# Substitutions in a minibinder against an H-NS-like protein

The target was a DNA-binding protein H-NS-like C-terminal domain-containing protein from Burkholderiaceae.

Target sequence: MSLESERAAAIVWIRVQMARHGLTLADLQAAGCFAVVVPPPAPAPAPTRTYRDAEGRKWDGQGEMPAWLQWAVNAGQSAEHFRVG

Starting binder, the initial reference: SEFLRRLTPEERSLYEYALRLLRQELPGGSEEVYRRIAERIIEDVRAAEEGESRSEVVRRIYRRGRRLLIRAYGDPREADRILLEVMRAAGAQ

All structures and effects on binding described here were computed, not measured in an experiment.

## 1. R40W/M87W

The binder's Arg40 grazed target Met1, while its Met87 sat among target Ile14, Met18, Leu28 and Phe34. Two tryptophans were predicted to be harmless but no better, so the reference stayed. Trp40 reached target Trp13, and Trp87 traded Phe34 for target Leu23, Thr24 and Leu25, suggesting that this hydrophobic patch had room for a larger side chain.

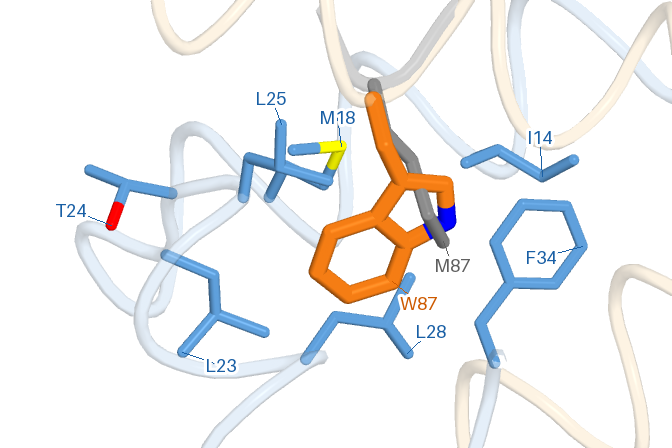
M87W, with the old side chain gray, the new one orange and target residues, including Ile14, Met18 and Leu28, blue. In every panel, a dashed line is a polar contact in that particular model; some don't hold up in repeat predictions, and the text doesn't count them.

## 2. D44Y/R54Y

Asp44 hydrogen-bonded to target Trp13. Arg54 formed a salt bridge with target Asp27 and hydrogen bonds to the backbone of His21 and Gly22. This design was predicted to diminish binding and was dropped. Tyr44 merely leaned on Trp13, while Tyr54 touched target Leu23 and hydrogen-bonded to Asp27. These contacts probably could not replace the lost charge pairing and hydrogen bonds.

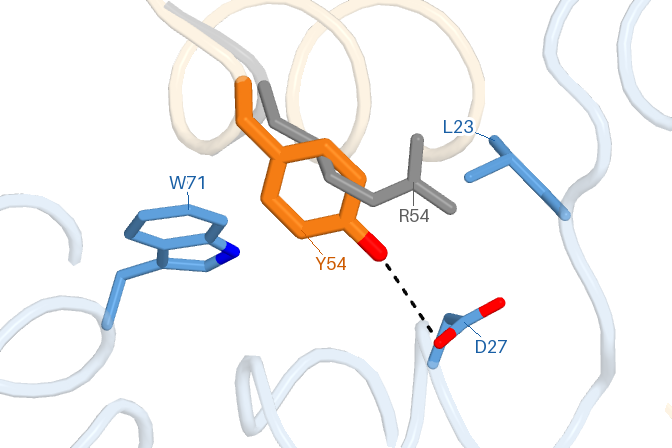
R54Y near target Leu23 and Asp27, with the old binder overlaid on the new pose.

## 3. R54W/I61K/A72E

Arg54 paired with target Asp27, Ile61 lay against target Trp13, Gln17 and His21, and Ala72 met target Glu6 and Arg7. Predicted to be harmful, the combination was discarded. No reliable bound structure emerged, so a lost salt bridge, a buried lysine and repulsion from Glu6 remained only possible causes.

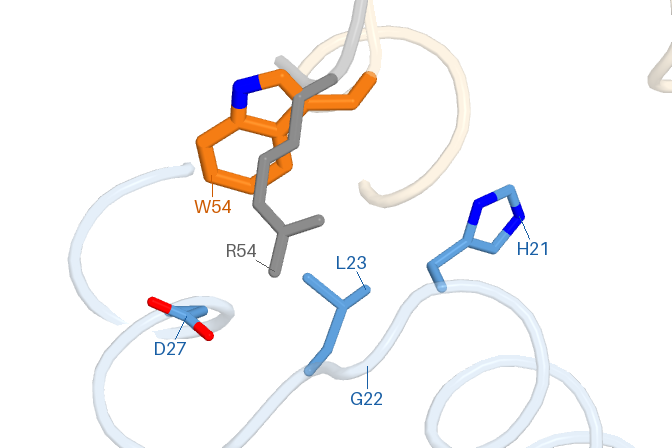
R54W with target His21, Gly22, Leu23 and Asp27.

## 4. L21I/I41V

Leu21 contacted target Val12 and Arg15, and Ile41 covered target Val12, Trp13 and Val16. Predicted binding hardly moved, and the reference stood. Both replacements kept the same partners, as might be expected of exchanges among branched hydrophobic residues.

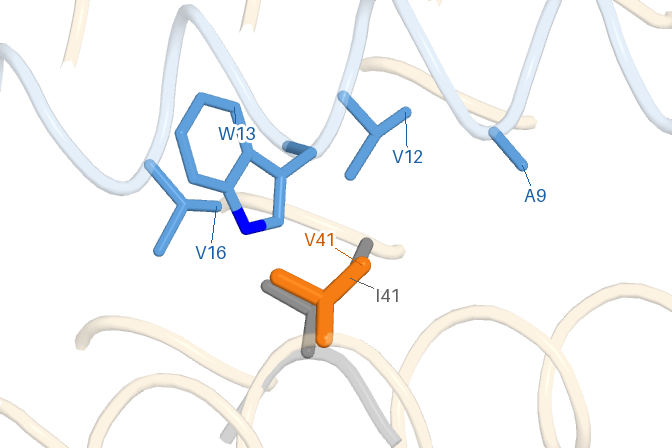
I41V beside target Val12, Trp13 and Val16.

## 5. Y17R/G65Y/Y73L

Tyr17 hydrogen-bonded to target Arg15 and lay over Val16 and Ala19. Gly65 brushed target Trp13 and Ile14, and Tyr73 rested on target Arg7. The substitutions were predicted to diminish binding and were rejected. The complex could not be modelled reliably, though Arg17 might have repelled Arg15, or Tyr65 crowded the target helix.

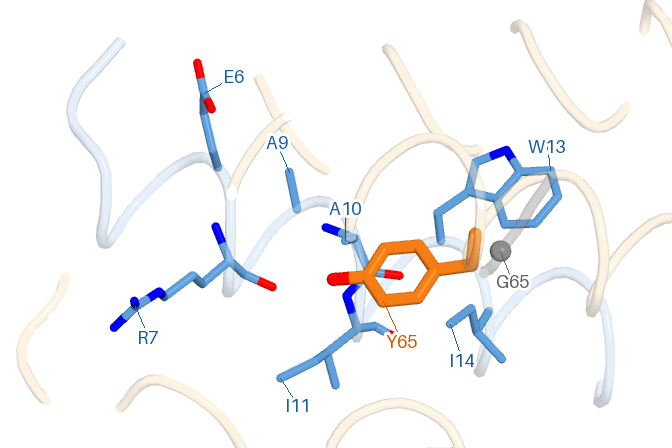
G65Y overlaid on the earlier pose, near target Ala10, Trp13 and Ile14.

## 6. I37V/R59M/I61Y

Ile37 touched target Met1 and Ala9, Arg59 skimmed target Ala31 and Cys33, and Ile61 adjoined target Trp13, Gln17 and His21. The design was predicted to be harmful and was set aside. Its placement on the target was too uncertain for contacts to explain the loss.

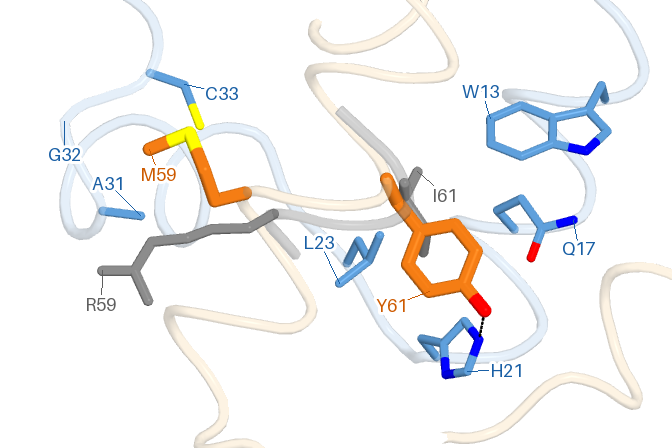
I61Y and R59M with target Trp13, Gln17, His21, Ala31 and Cys33.

## 7. I41L/I61V

Both isoleucines bordered target Trp13, with Ile41 also touching target Val12 and Val16, and Ile61 target Gln17 and His21. The pair was predicted to be harmless, leaving the reference in place. Leu41 lost Val16, while Val61 touched only target Gln17 and Leu23. Modest aliphatic changes seemed tolerable here.

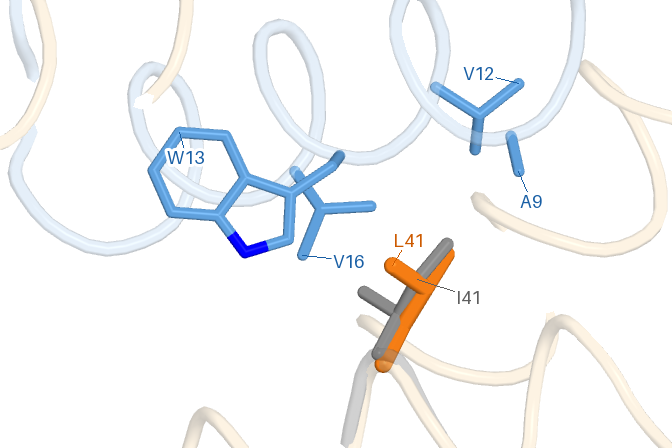
I41L near target Val12, Trp13 and Val16, with the old binder overlaid on the new pose.

## 8. E25R/L26R

Glu25 lay against target Ala8 and Ile11, and Leu26, in a loop, against target Glu4 and Ser5. The predicted effect was neutral, and neither arginine was kept. Arg25 retained the same neighbours, while Arg26 gained a salt bridge to Glu4 and a hydrogen bond to Ser5. Competition from water may have limited their value.

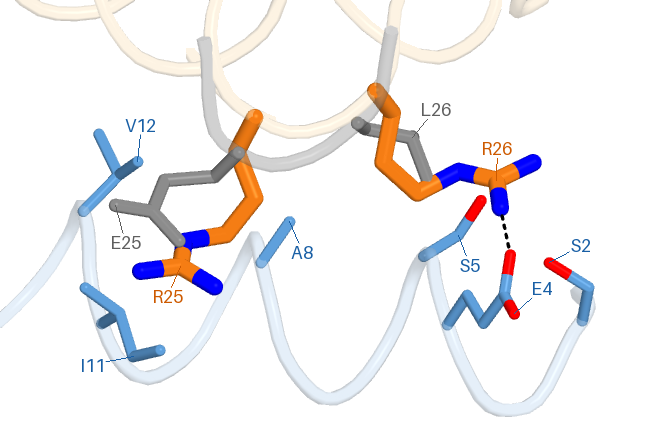
L26R and E25R with target Glu4, Ser5, Ala8 and Ile11.

## 9. I37Y/R54K/G65M

Ile37 met target Met1 and Ala9, Arg54 held target Asp27 and the nearby backbone, and Gly65 scarcely reached target Trp13 and Ile14. Binding was predicted to diminish, so the reference remained. Tyr37 added a hydrogen bond to target Glu6, and Met65 settled against Trp13 and Ile14. Lys54 kept the salt bridge but lost the backbone bonds, so charge alone may have been insufficient, although the added bulk elsewhere could also have hurt.

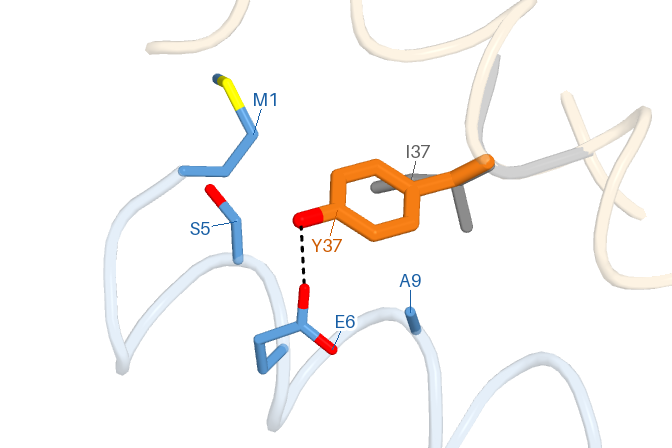
I37Y among target Met1, Ser5, Glu6 and Ala9.

## 10. A18T/R64L/V86I

Ala18 grazed target Val12 and Val16, Arg64 lay along target Trp13, and Val86 touched target Ile11, Ile14 and Arg15. Together the substitutions were predicted to be harmless, but were not retained. Thr18 met Val16, Leu64 kept Trp13 and Ile86 lost Arg15. That arginine exchanged a hydrogen bond with binder Tyr17 for a salt bridge with binder Glu25, perhaps an even trade.

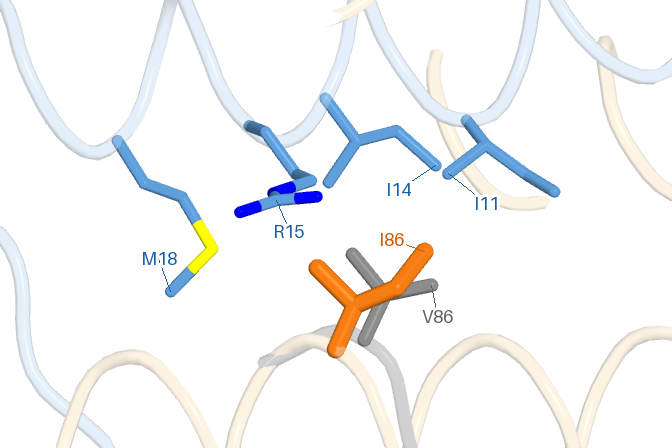
V86I with target Ile11, Ile14, Arg15 and Met18.

## 11. L26N/V86M

Leu26 bordered target Glu4 and Ser5, and Val86 faced target Ile11, Ile14 and Arg15. With predicted binding essentially unchanged, the reference held. Asn26 hydrogen-bonded to Ser5 and Met86 preserved valine's partners, suggesting some latitude at both positions.

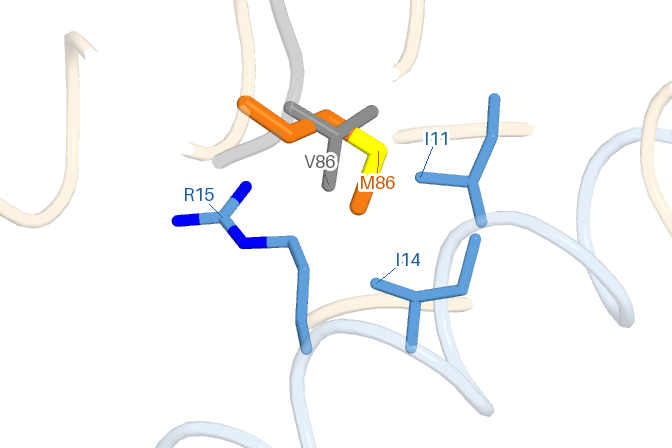
V86M against target Ile11, Ile14 and Arg15.

## 12. F3W/R64K/A92M

Neither Phe3 nor Ala92 consistently touched the target, whereas Arg64 rested on target Trp13. This design was predicted to boost binding greatly and became the reference. Trp3 still made no lasting contact, Lys64 stayed on Trp13, and Met92 reached target Leu25. Binder Ser55 and Leu84 also picked up target Ala31 and Val37, respectively, while some other contacts disappeared. Broader hydrophobic coverage may have helped, but the contacts did not clearly explain so large a gain, and no single substitution could be credited.

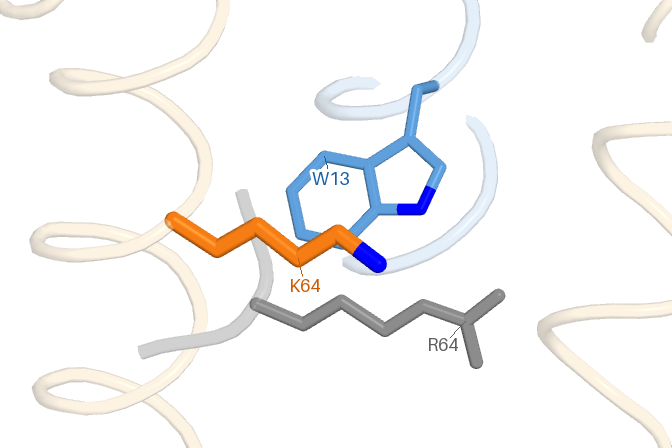
R64K beside target Trp13.

## 13. L21A/V33E

Leu21 lay against target Val12 and Arg15, and Val33 only brushed target Ser5. The pair was predicted to be helpful and was carried into a new reference. Glu33 hydrogen-bonded to Ser5. Ala21 kept Val12 but released Arg15, which gained hydrogen bonds with binder Tyr17 and Gln24. The smaller residue plausibly made room for these polar partners, though either substitution could have been responsible.

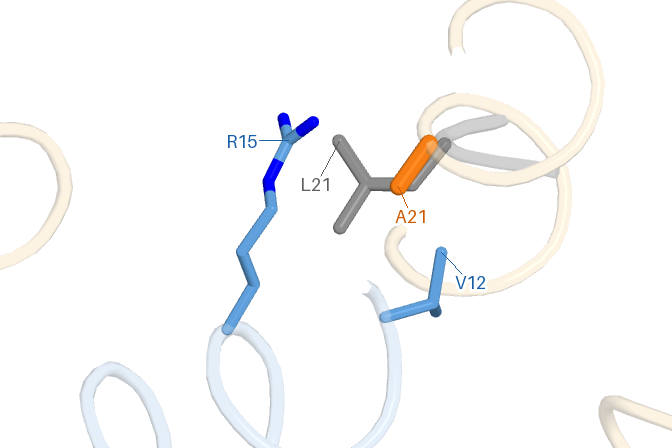
L21A with target Val12 and Arg15.

## 14. A18G/Q24E/V57A

Ala18 skimmed target Val12 and Val16, Gln24 hydrogen-bonded to target Arg15, and Val57 touched target His21. Predicted to be harmless, the design did not displace the reference. Gly18 remained marginal, Glu24 formed a salt bridge with Arg15, and Ala57 kept His21. Binder Arg60 gained hydrogen bonds to target Gln17 and His21, but the new polar contacts apparently brought little net benefit.

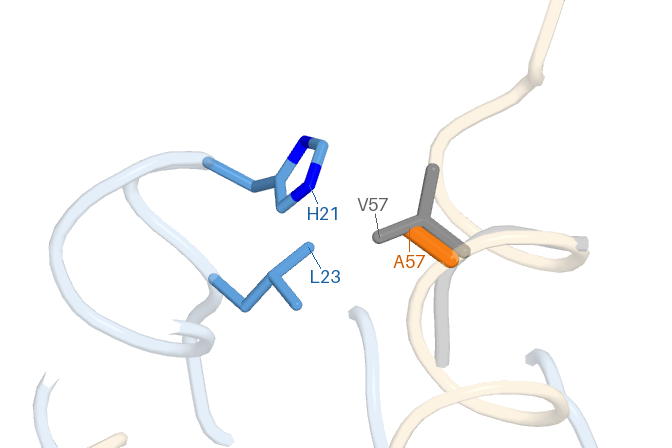
V57A near target His21 and Leu23.

## 15. L14H/R88A

Leu14 covered target Val16, Ala19 and Arg20, while Arg88 in this reference hydrogen-bonded to the backbone of target Val36 and Val37. The substitutions were predicted to diminish binding sharply and were discarded. His14 retained only Arg20, and Ala88 could not make the side-chain hydrogen bonds. Losing the hydrophobic cover, the hold on the target loop or both probably accounted for the drop.

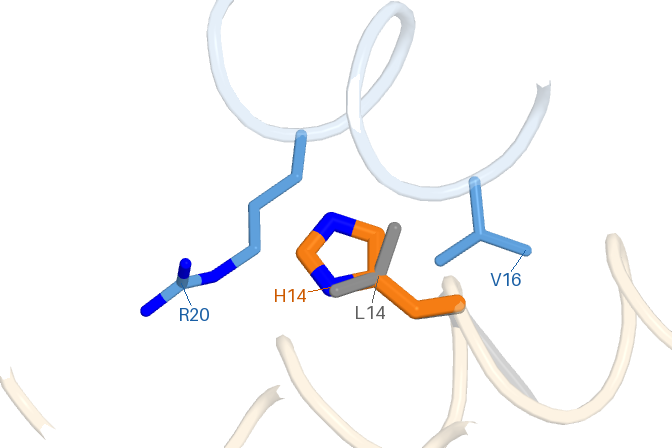
L14H near target Val16 and Arg20, with the old binder overlaid on the new pose.

## 16. V57A/G91A/M92A

Val57 met target His21, Gly91 lightly touched target Met18 and Leu23 through Leu25, and Met92 contacted Leu25. Little change in binding was predicted, and the reference was kept. Ala57 still met His21. Ala92 lost its contact, but Ala91 nestled against target Thr24, Leu25 and Leu28, so either it compensated or Met92 had contributed little.

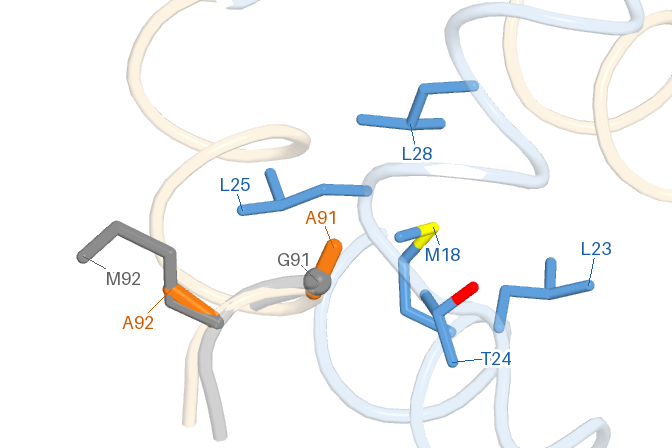
G91A and M92A with target Thr24, Leu25 and Leu28.

## 17. E10D/A21I/R54L

Glu10 grazed target Arg20, Ala21 touched target Val12, and Arg54 linked target Asp27 with the His21 and Gly22 backbone. This combination was predicted to be very harmful and was rejected. Asp10 made no lasting contact, and Leu54 lost all of arginine's polar bonds. Ile21 pressed on target Arg15, which lost its bonds to binder Gln24 and Glu25. Either disrupted network could have mattered.

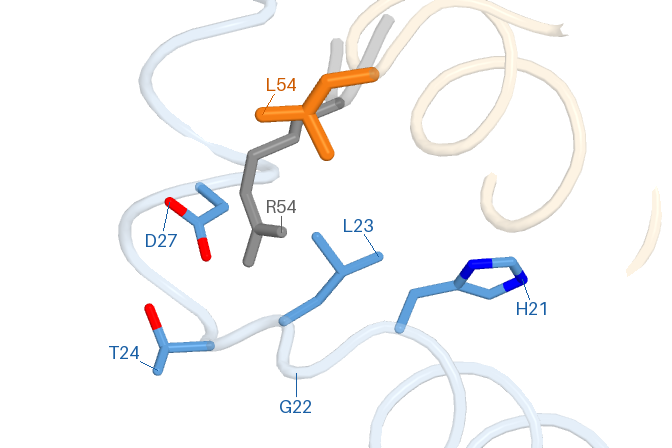
R54L with target His21, Gly22, Leu23 and Asp27.

## 18. L14Q/V45W/R54L

Leu14 lay over target Val16, Ala19 and Arg20. Val45 touched Arg20 and made a backbone hydrogen bond with it, and Arg54 engaged target His21, Gly22 and Asp27. Binding was predicted to diminish steeply, so the reference stood. Trp45 preserved valine's contacts, but Gln14 and Leu54 hardly reached the target, making them the likelier causes.

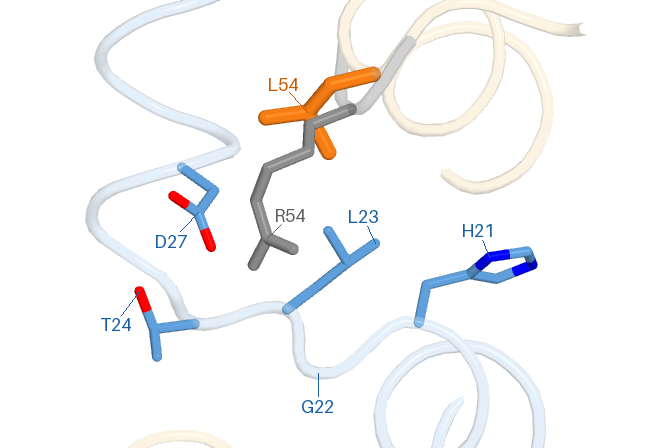
R54L beside target His21 through Thr24 and Asp27.

## 19. S55L/R88A

Ser55 touched target Ala31, and Arg88 bonded to the backbone of target Val36 and Val37. The pair was predicted to be strongly harmful and was not kept. Leu55 still met Ala31, but Ala88 lost the loop bonds, and binder Leu83 left target Phe34. The parallel with design 15 pointed to Arg88, although it was never substituted alone.

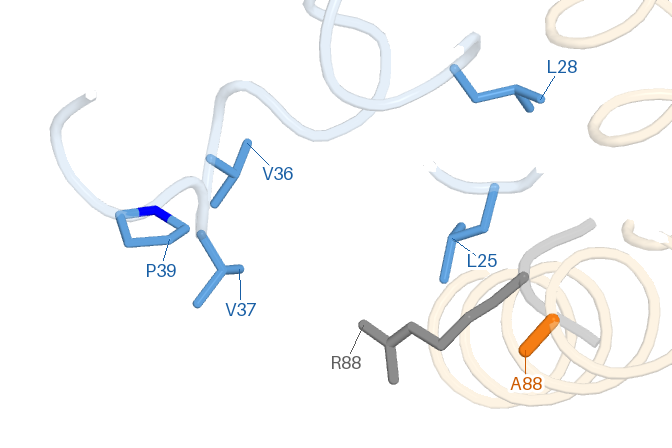
R88A with target Leu25, Val36 and Val37.

## What the predictions favored

The best design overall was design 13, carrying F3W/L21A/V33E/R64K/A92M. It had a confidently modelled interface and was predicted to bind far better than the start.

Final sequence: SEWLRRLTPEERSLYEYALRALRQELPGGSEEEYRRIAERIIEDVRAAEEGESRSEVVRRIYRKGRRLLIRAYGDPREADRILLEVMRAAGMQ

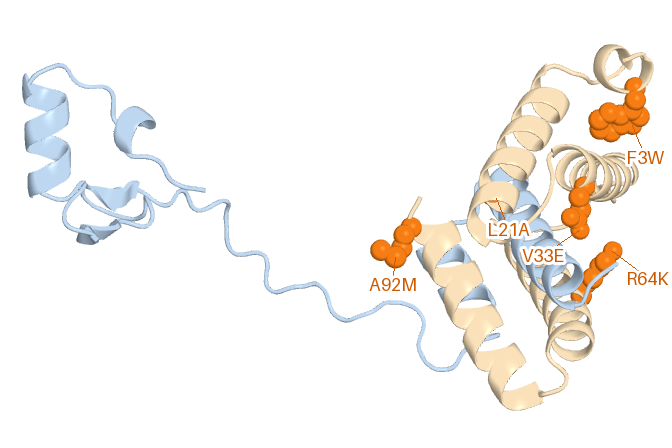
The final complex, with the target pale blue, the binder pale orange and side chains that differ from the start as orange spheres.

The predictions favored hydrophobic binder residues around the target's long helix and adjoining patch: leucine at 14, aliphatic side chains at 41 and 61, and nonpolar residues of varied size at 86 and 87. They also favored arginines at binder positions 54 and 88, able to hydrogen-bond to the target backbone, with Arg54 additionally pairing with target Asp27.

Near target Arg15, the preferred binder arrangement was a small Ala21 surrounded by Tyr17, Gln24 and Glu25, with Glu33 farther along reaching target Ser5. Binder Trp3, Lys64 and Met92 were favored as a group.

The predictions disfavored designs that replaced either anchoring arginine, made position 14 polar, put lysine or tyrosine at 61, or added bulk at 65. Because every design combined substitutions, each of these position-specific preferences remained an inference.